# Reshaping a nanobody against a Campylobacter acyl-CoA thioesterase

A phenylalanine projects from a loop of this Campylobacter acyl-CoA thioesterase, and the starting nanobody gathers several side chains around its ring. Nearby lie two leucines and a short strand of mixed hydrophobic and charged residues.

Target sequence: MNEYDESLQDIGLIDSAEIFQGLLNIPATINSTLCGGIVDMKPNYAKTTLMTSNEMVFDDEKLVHGGFIFGAAEWAAHVAINTLHSVTIGAKVNLYAPAKVGDMVEFEAHAYYEESKKREVKVIGTIKEIKIFEGTYQIVVLEEHIFRLQQRKMTSDESQQ

Starting nanobody: QVQLVESGGGLVQAGGSLRLSCAASGSISSILVMGWYRQAPGKERELVAAIMIRSGLTYYADSVKGRFTISRDNAKNTVYLQMNSLKPEDTAVYYCAALKGGSRYAYWGQGTQVTVSS

Co-folded model of the target and the binder:
Amino acid sequence: MNEYDESLQDIGLIDSAEIFQGLLNIPATINSTLCGGIVDMKPNYAKTTLMTSNEMVFDDEKLVHGGFIFGAAEWAAHVAINTLHSVTIGAKVNLYAPAKVGDMVEFEAHAYYEESKKREVKVIGTIKEIKIFEGTYQIVVLEEHIFRLQQRKMTSDESQQ
Amino acid sequence: QVQLVESGGGLVQAGGSLRLSCAASGSISSILVMGWYRQAPGKERELVAAIMIRSGLTYYADSVKGRFTISRDNAKNTVYLQMNSLKPEDTAVYYCAALKGGSRYAYWGQGTQVTVSS
């Protein structure tokens, strides 16, 4: 136990990076203020919420930039898959209605093709039960981090030359 | 702020049973998961069991599967660990932990001693 962990233990806190591994297999480092917090999880399912804030504004009328809605929905999709090495490789999205700063967006994600390396996750986003977002994310589940795989592929290609 | 209070530890003979309780209080509405860690002297902490508060999905360490059962009573904001067929190797301080969805840091209880005599 390092000094930082002992300090958190003194005030009843511990770093979440490793505490529930096996049940929560998602990266611990996501910024939940920008991507949303997790309300519930189960196999192939996630429910998350995003409280929209001034950091997400598009203009002076407090329109939320759609990229933050897309990003929060993408996070919900990865939570539904619940693996460390999942990578988004494509998406199709529709933004049906705007969000204004202060709106709470609720996301529900359903993951498909569990036996496949390439998964599809459908995400619905709502404000007060009114659908504002719909997306289908294509996500690849990898055995190791994508940057590790890219390094091995480059080394292999070079040795064949 | 979340406060966790463990109870139910004690001394028990090998083969016996204990039930641990962890009561949560404070700002508890956003708790995603609660569970139990244990730490024996000179050993690293290990996750024993956990439960998703809303869905009821559970996790067990391989060393306790089939012997331990985690459960929840959401009306009382309490999580239980039923420990059966106890072994001397289960001797440890058992800590309750809780994580809010979106929080980087989990909350940690004071711990309760479980001692299994041979």

Every structure and binding outcome here comes from computation, not experiment. Residues are numbered sequentially along each chain, without an antibody numbering scheme. Each trial makes one swap in the binder and compares it with the baseline, the best design so far.

## Trial 1: A50V

The A50V variant is predicted to bind far more weakly than the baseline. The binder's Ala50, in CDR2, rests against target Phe20. With valine there, no reliable binding pose emerges, so new contacts cannot be read. A branched side chain probably crowds the ring. The swap is dropped.

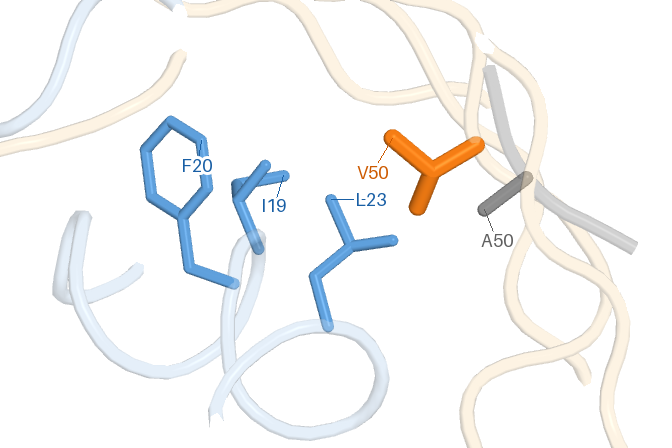
A50V beside target Ile19, Phe20 and Leu23, with the old side chain gray, the new one orange and target residues blue. Only one of the repeated predictions is pictured each time, with dashes for its possible hydrogen bonds; the text goes by what most predictions agree on, which may be fewer bonds.

## Trial 2: G102Y

Between the baseline and G102Y, neither is the better predicted binder. Gly102, in CDR3, hydrogen-bonds through its backbone to target Ser32. Tyrosine keeps that bond, and its ring finds no partner of its own. Glycine stays.

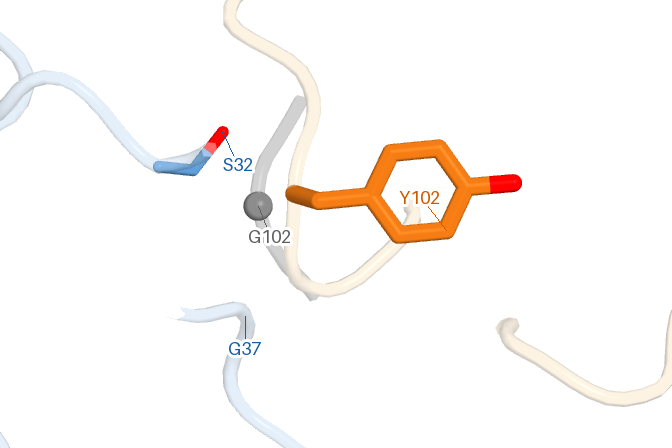
G102Y with target Ser32 and Gly37.

## Trial 3: A50H

A50H is expected to weaken binding greatly. Histidine touches target Leu23 instead of Phe20. The binder's Leu47 also leaves Phe20, and its Ser55 loses a backbone hydrogen bond to target Asp40, although some contacts form elsewhere. As with valine, the likely problem is too much bulk beside the ring. Alanine stays.

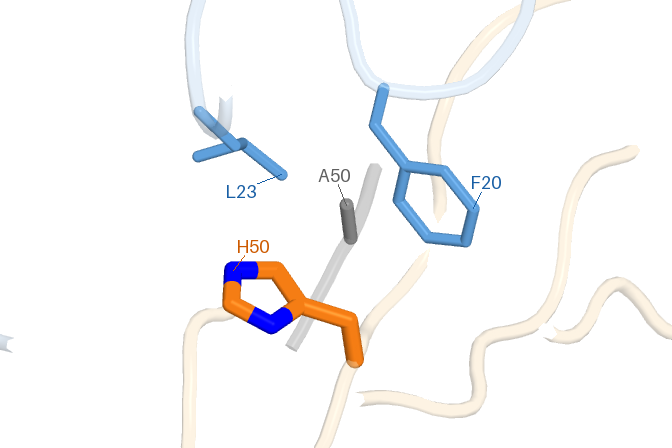
A50H with target Phe20 and Leu23.

## Trial 4: G101V

With G101V in place, the binder plausibly binds less well in the model. Gly101, in CDR3, only grazes target Gly37 and Ile38. Valine settles against Gly37, but the binder's Leu32, Met52 and Leu99 lose touch with target Asp40, Leu24 and Ser16, respectively. The added side chain may nudge the loops out of position, and it is not kept.

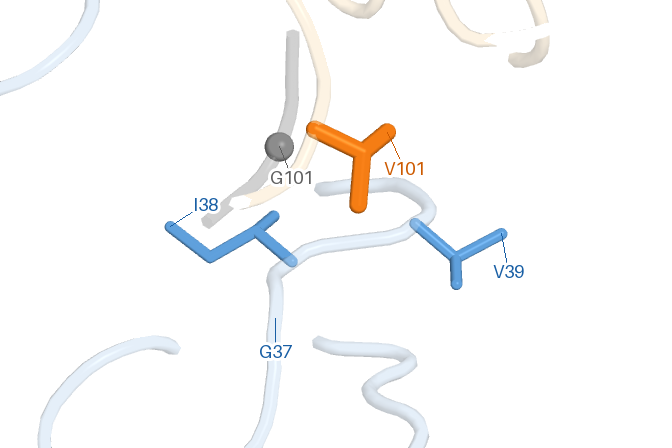
G101V with target Gly37, Ile38 and Val39.

## Trial 5: V33A

The predicted effect of V33A, judged against the baseline, is an improvement. Both valine and alanine at this CDR1 position touch target Phe20, so the contacts alone do not explain the gain. Trimming the side chain may let the ring sit more comfortably while retaining a nonpolar surface. V33A enters the baseline.

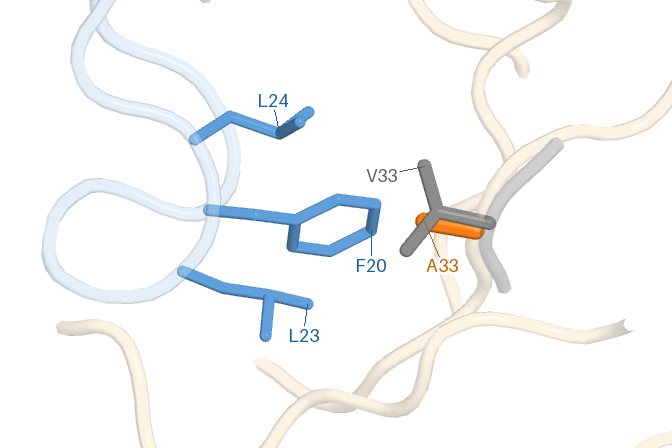
V33A with target Phe20, Leu23 and Leu24.

## Trial 6: G102F

The computed outcome of G102F is no real change in binding. Phenylalanine preserves the binder's backbone hydrogen bond to target Ser32 and adds a contact with target Gly37. Since neither aromatic residue helps here, the position seems to contribute through its backbone. Gly102 remains.

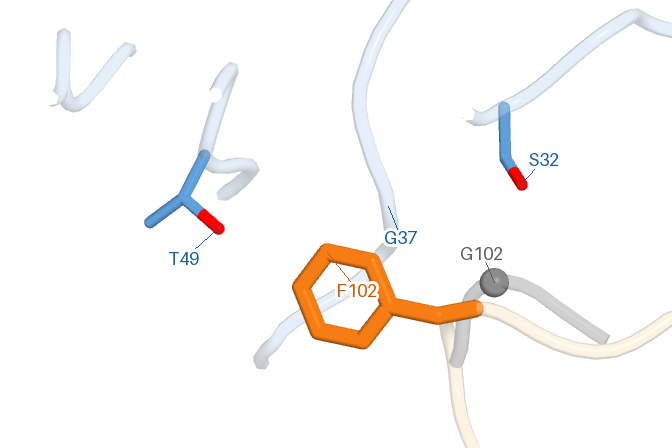
G102F with target Ser32, Gly37 and Thr49.

## Trial 7: A33G

For A33G, modelled binding is much weaker than the baseline's. The swap removes the methyl group that meets target Phe20, and the complex no longer has a dependable pose. Glycine may leave a gap or loosen the binder's backbone. Smaller helps only up to a point, and Ala33 stays.

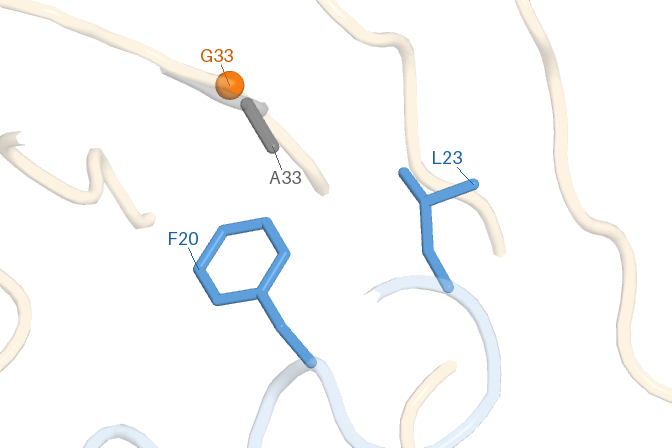
A33G with target Phe20 and Leu23.

## Trial 8: L57W

Of the baseline and L57W, the better predicted binder is the variant. Leu57, in CDR2, lies against target Leu23 and Pro43. Tryptophan keeps both and also reaches target Met41 and Lys42. Its broad ring probably suits this patch because proline, methionine and the stem of lysine all offer nonpolar surface. L57W joins V33A in the baseline.

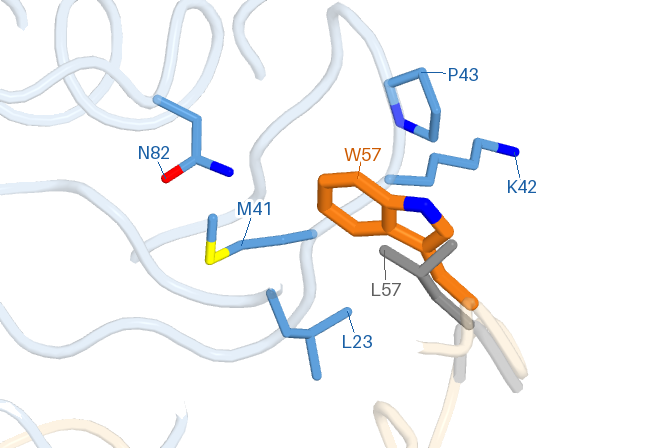
L57W with target Leu23, Met41, Lys42, Pro43 and Asn82.

## Trial 9: S55Y

The expectation for S55Y is a sharp weakening of binding. Ser55, in CDR2, hydrogen-bonds to target Asp40 and to the backbone of target Met41, and touches Lys42. Tyrosine leans on the same residues without those bonds. The binder's Arg54 gains a salt bridge to Asp40, but Arg54 and Gly101 lose their hydrogen bonds to the target backbone at Val39 and Ile38. A bulky ring apparently cannot replace this close polar fit, so serine stays.

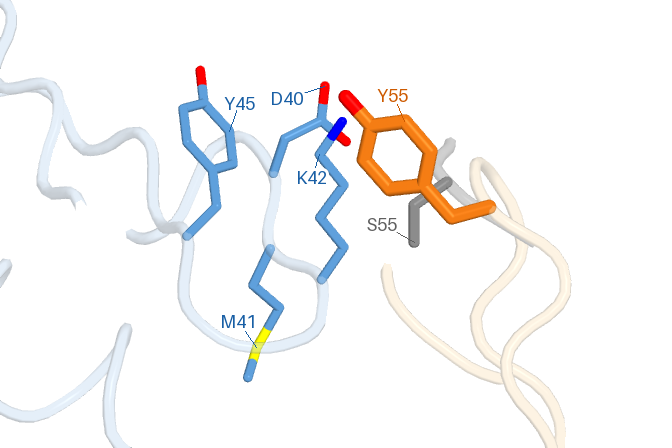
S55Y with target Asp40, Met41, Lys42 and Tyr45.

## Trial 10: L99Q

Carrying L99Q, the binder is predicted to bind far worse. Leu99, in CDR3, contacts target Ile19 and Phe20, whereas glutamine retains only Phe20. The binder's framework Tyr37 also leaves Phe20, shifting its hydrogen bonding to the backbone of target Glu18 and Ile19. A polar amide is probably a poor match for these greasy neighbors. Leucine stays.

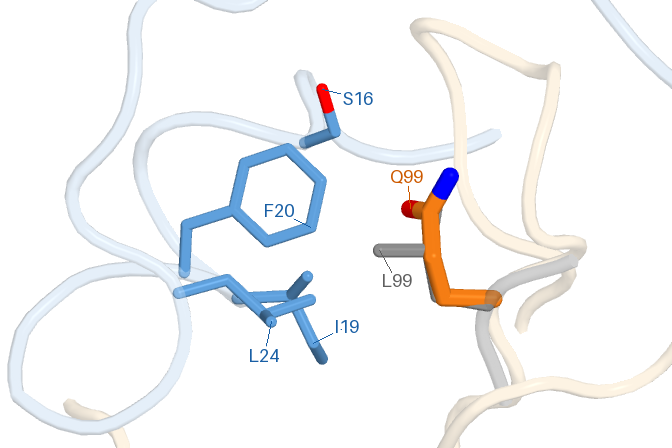
L99Q with target Ser16, Ile19, Phe20 and Leu24.

## Trial 11: Y59F

The modelled effect of Y59F on binding is neutral. Either ring at this CDR2 position lies against target Gly22 and Leu23, suggesting that the hydroxyl is dispensable. The binder's Trp108 loses contact with target Gly12 at no evident cost. The baseline keeps Tyr59.

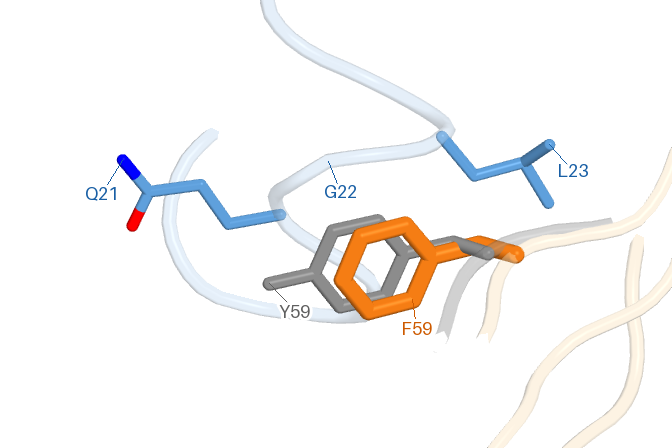
Y59F with target Gln21, Gly22 and Leu23.

## Trial 12: I51L

The predicted outcome of I51L is a loss of binding strength. Ile51, in CDR2, merely brushes target Leu23, and leucine makes no lasting contact with the target. The binder's Trp108 even gains a backbone hydrogen bond to target Gly12. These contacts hardly explain the loss; isoleucine may support the shape of CDR2. It stays.

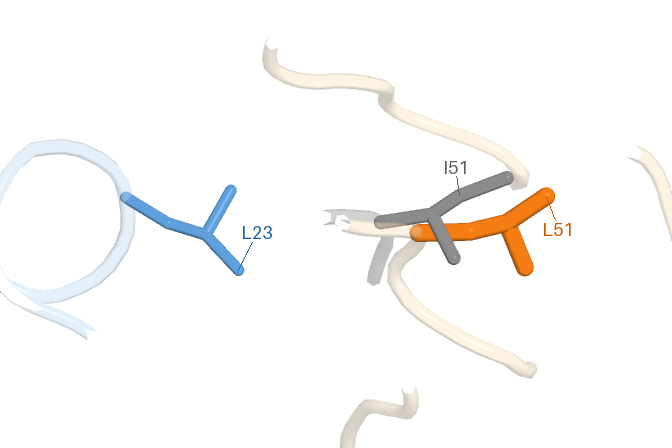
I51L with target Leu23.

## Trial 13: W57D

Computed binding for W57D falls far below that of the baseline. The binder gives up the ring spanning target Leu23, Met41, Lys42 and Pro43, and no trustworthy pose results. Despite the nearby lysine, a short, charged side chain seems ill suited to a patch that accepts leucine and prefers tryptophan. Trp57 remains.

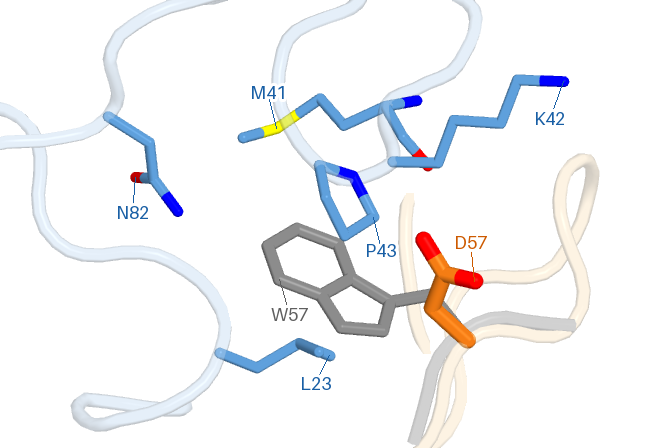
W57D laid onto the earlier design's pose, with target Leu23, Met41, Lys42, Pro43 and Asn82.

## Trial 14: A97Y

Between the baseline and A97Y, the baseline is by far the better predicted binder. Ala97, at the start of CDR3, touches target Phe20. Tyrosine reaches target Ile19 as well, but the binder's Ala33 and Tyr37 lose Phe20, including the hydrogen bond from Tyr37 to its backbone. The new ring likely intrudes on space that Phe20 needs. Alanine stays.

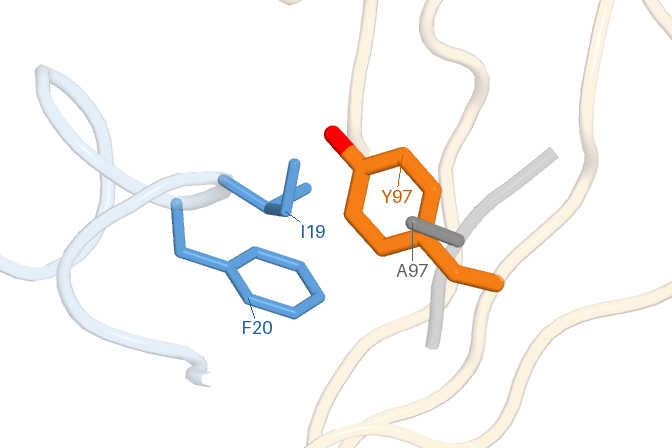
A97Y with target Ile19 and Phe20.

## Trial 15: G35L

G35L is predicted to weaken binding severely. Gly35, at the end of CDR1, makes only glancing contact with target Phe20, and with leucine the binder finds no convincing pose. Glycine's value here may be the room it leaves for the ring. The swap is discarded.

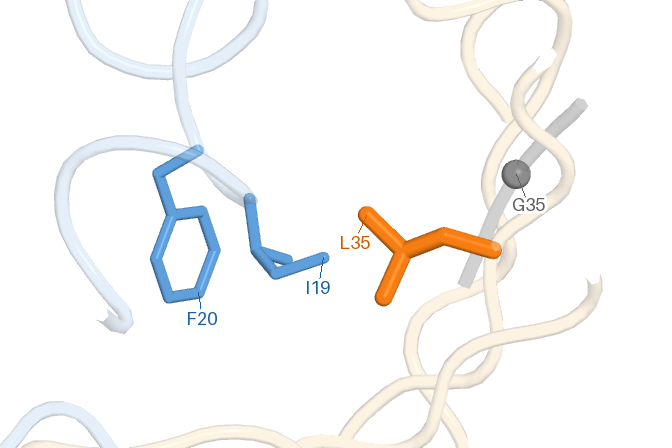
G35L with target Ile19 and Phe20.

## Trial 16: G101K

With G101K, the modelled binder plausibly holds the target less well. In the current baseline, Gly101 forms a backbone-to-backbone hydrogen bond with target Ile38. Lysine loses it and only skims Ile38 and Val39. The binder's Arg54 also loses its bond to the Val39 backbone and ends up near the like-charged target Lys47. Together with valine's result, this suggests that a side chain hinders the approach to the strand. Glycine stays.

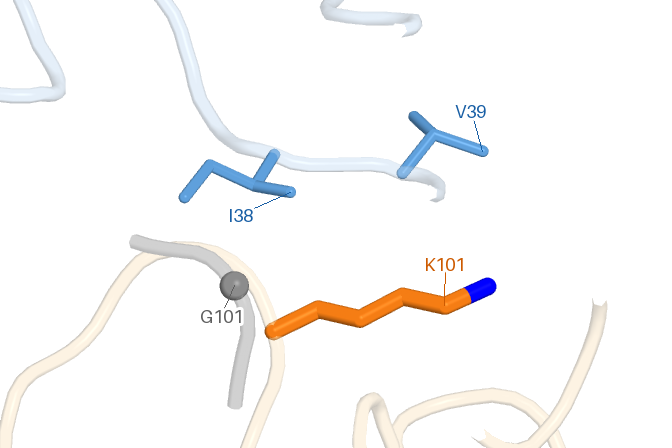
G101K with target Ile38 and Val39.

## Trial 17: Y105V

Judged against the baseline, the computed effect of Y105V is an improvement. Tyr105, in CDR3, rests on target Leu13 and Asp15, while valine has no persistent target contact. The binder's Arg104 gains contact with target Leu24, and its Ala106 and Trp108 move off target Ile19, with Trp108 also leaving Gly12. The contacts do not readily explain the gain, though removing the ring may let CDR3 settle differently. Y105V enters the baseline.

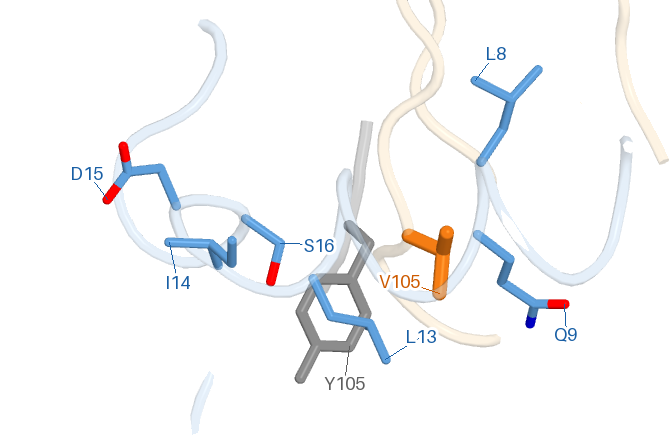
Y105V with target Leu8, Gln9, Leu13, Ile14, Asp15 and Ser16.

## Trial 18: V105S

The expected outcome of V105S is essentially unchanged binding. Neither valine nor serine at this CDR3 position engages the target consistently. The earlier gain therefore probably comes from removing tyrosine rather than from anything particular to valine. The baseline keeps Val105.

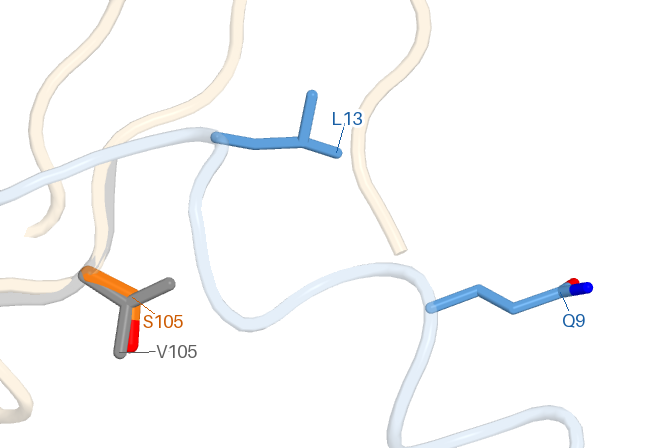
V105S with target Gln9 and Leu13.

## The resulting design

The best design carries V33A, L57W and Y105V. It is predicted to bind far better than the starting nanobody, and its interface is modelled with confidence.

Final nanobody: QVQLVESGGGLVQAGGSLRLSCAASGSISSILAMGWYRQAPGKERELVAAIMIRSGWTYYADSVKGRFTISRDNAKNTVYLQMNSLKPEDTAVYYCAALKGGSRVAYWGQGTQVTVSS

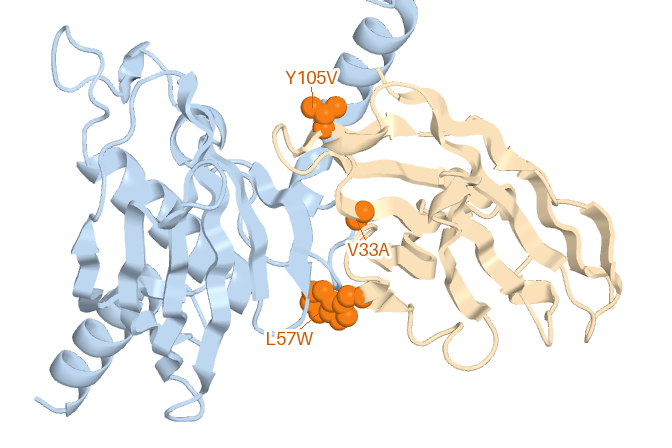
The whole final complex, with the target pale blue, the binder pale orange and side chains that differ from the start as orange spheres.

## What this target wants from a binder

The predictions favor a roomy, nonpolar pocket for target Phe20. In the binder, this means alanine at 33, 50 and 97 and glycine at 35, with Tyr37, Leu47 and Leu99 completing the surround. Avoid extra bulk at the small positions, glycine at 33 and polar glutamine at 99.

Around target Leu23 and the stretch from Met41 to Pro43, they favor broad hydrophobic coverage: tryptophan rather than aspartate at binder position 57, alongside Met52 and either aromatic ring tried at 59. Isoleucine is preferred to leucine at 51, despite having little direct contact.

Along the target strand from Ile38 to Met41, they favor close hydrogen bonding through the binder's Gly101, Arg54 and Ser55, so avoid enlarging 55 or 101. Binder position 102 tolerates aromatic rings without benefit, and 105 does better with valine or serine than with tyrosine, even though neither holds onto the target.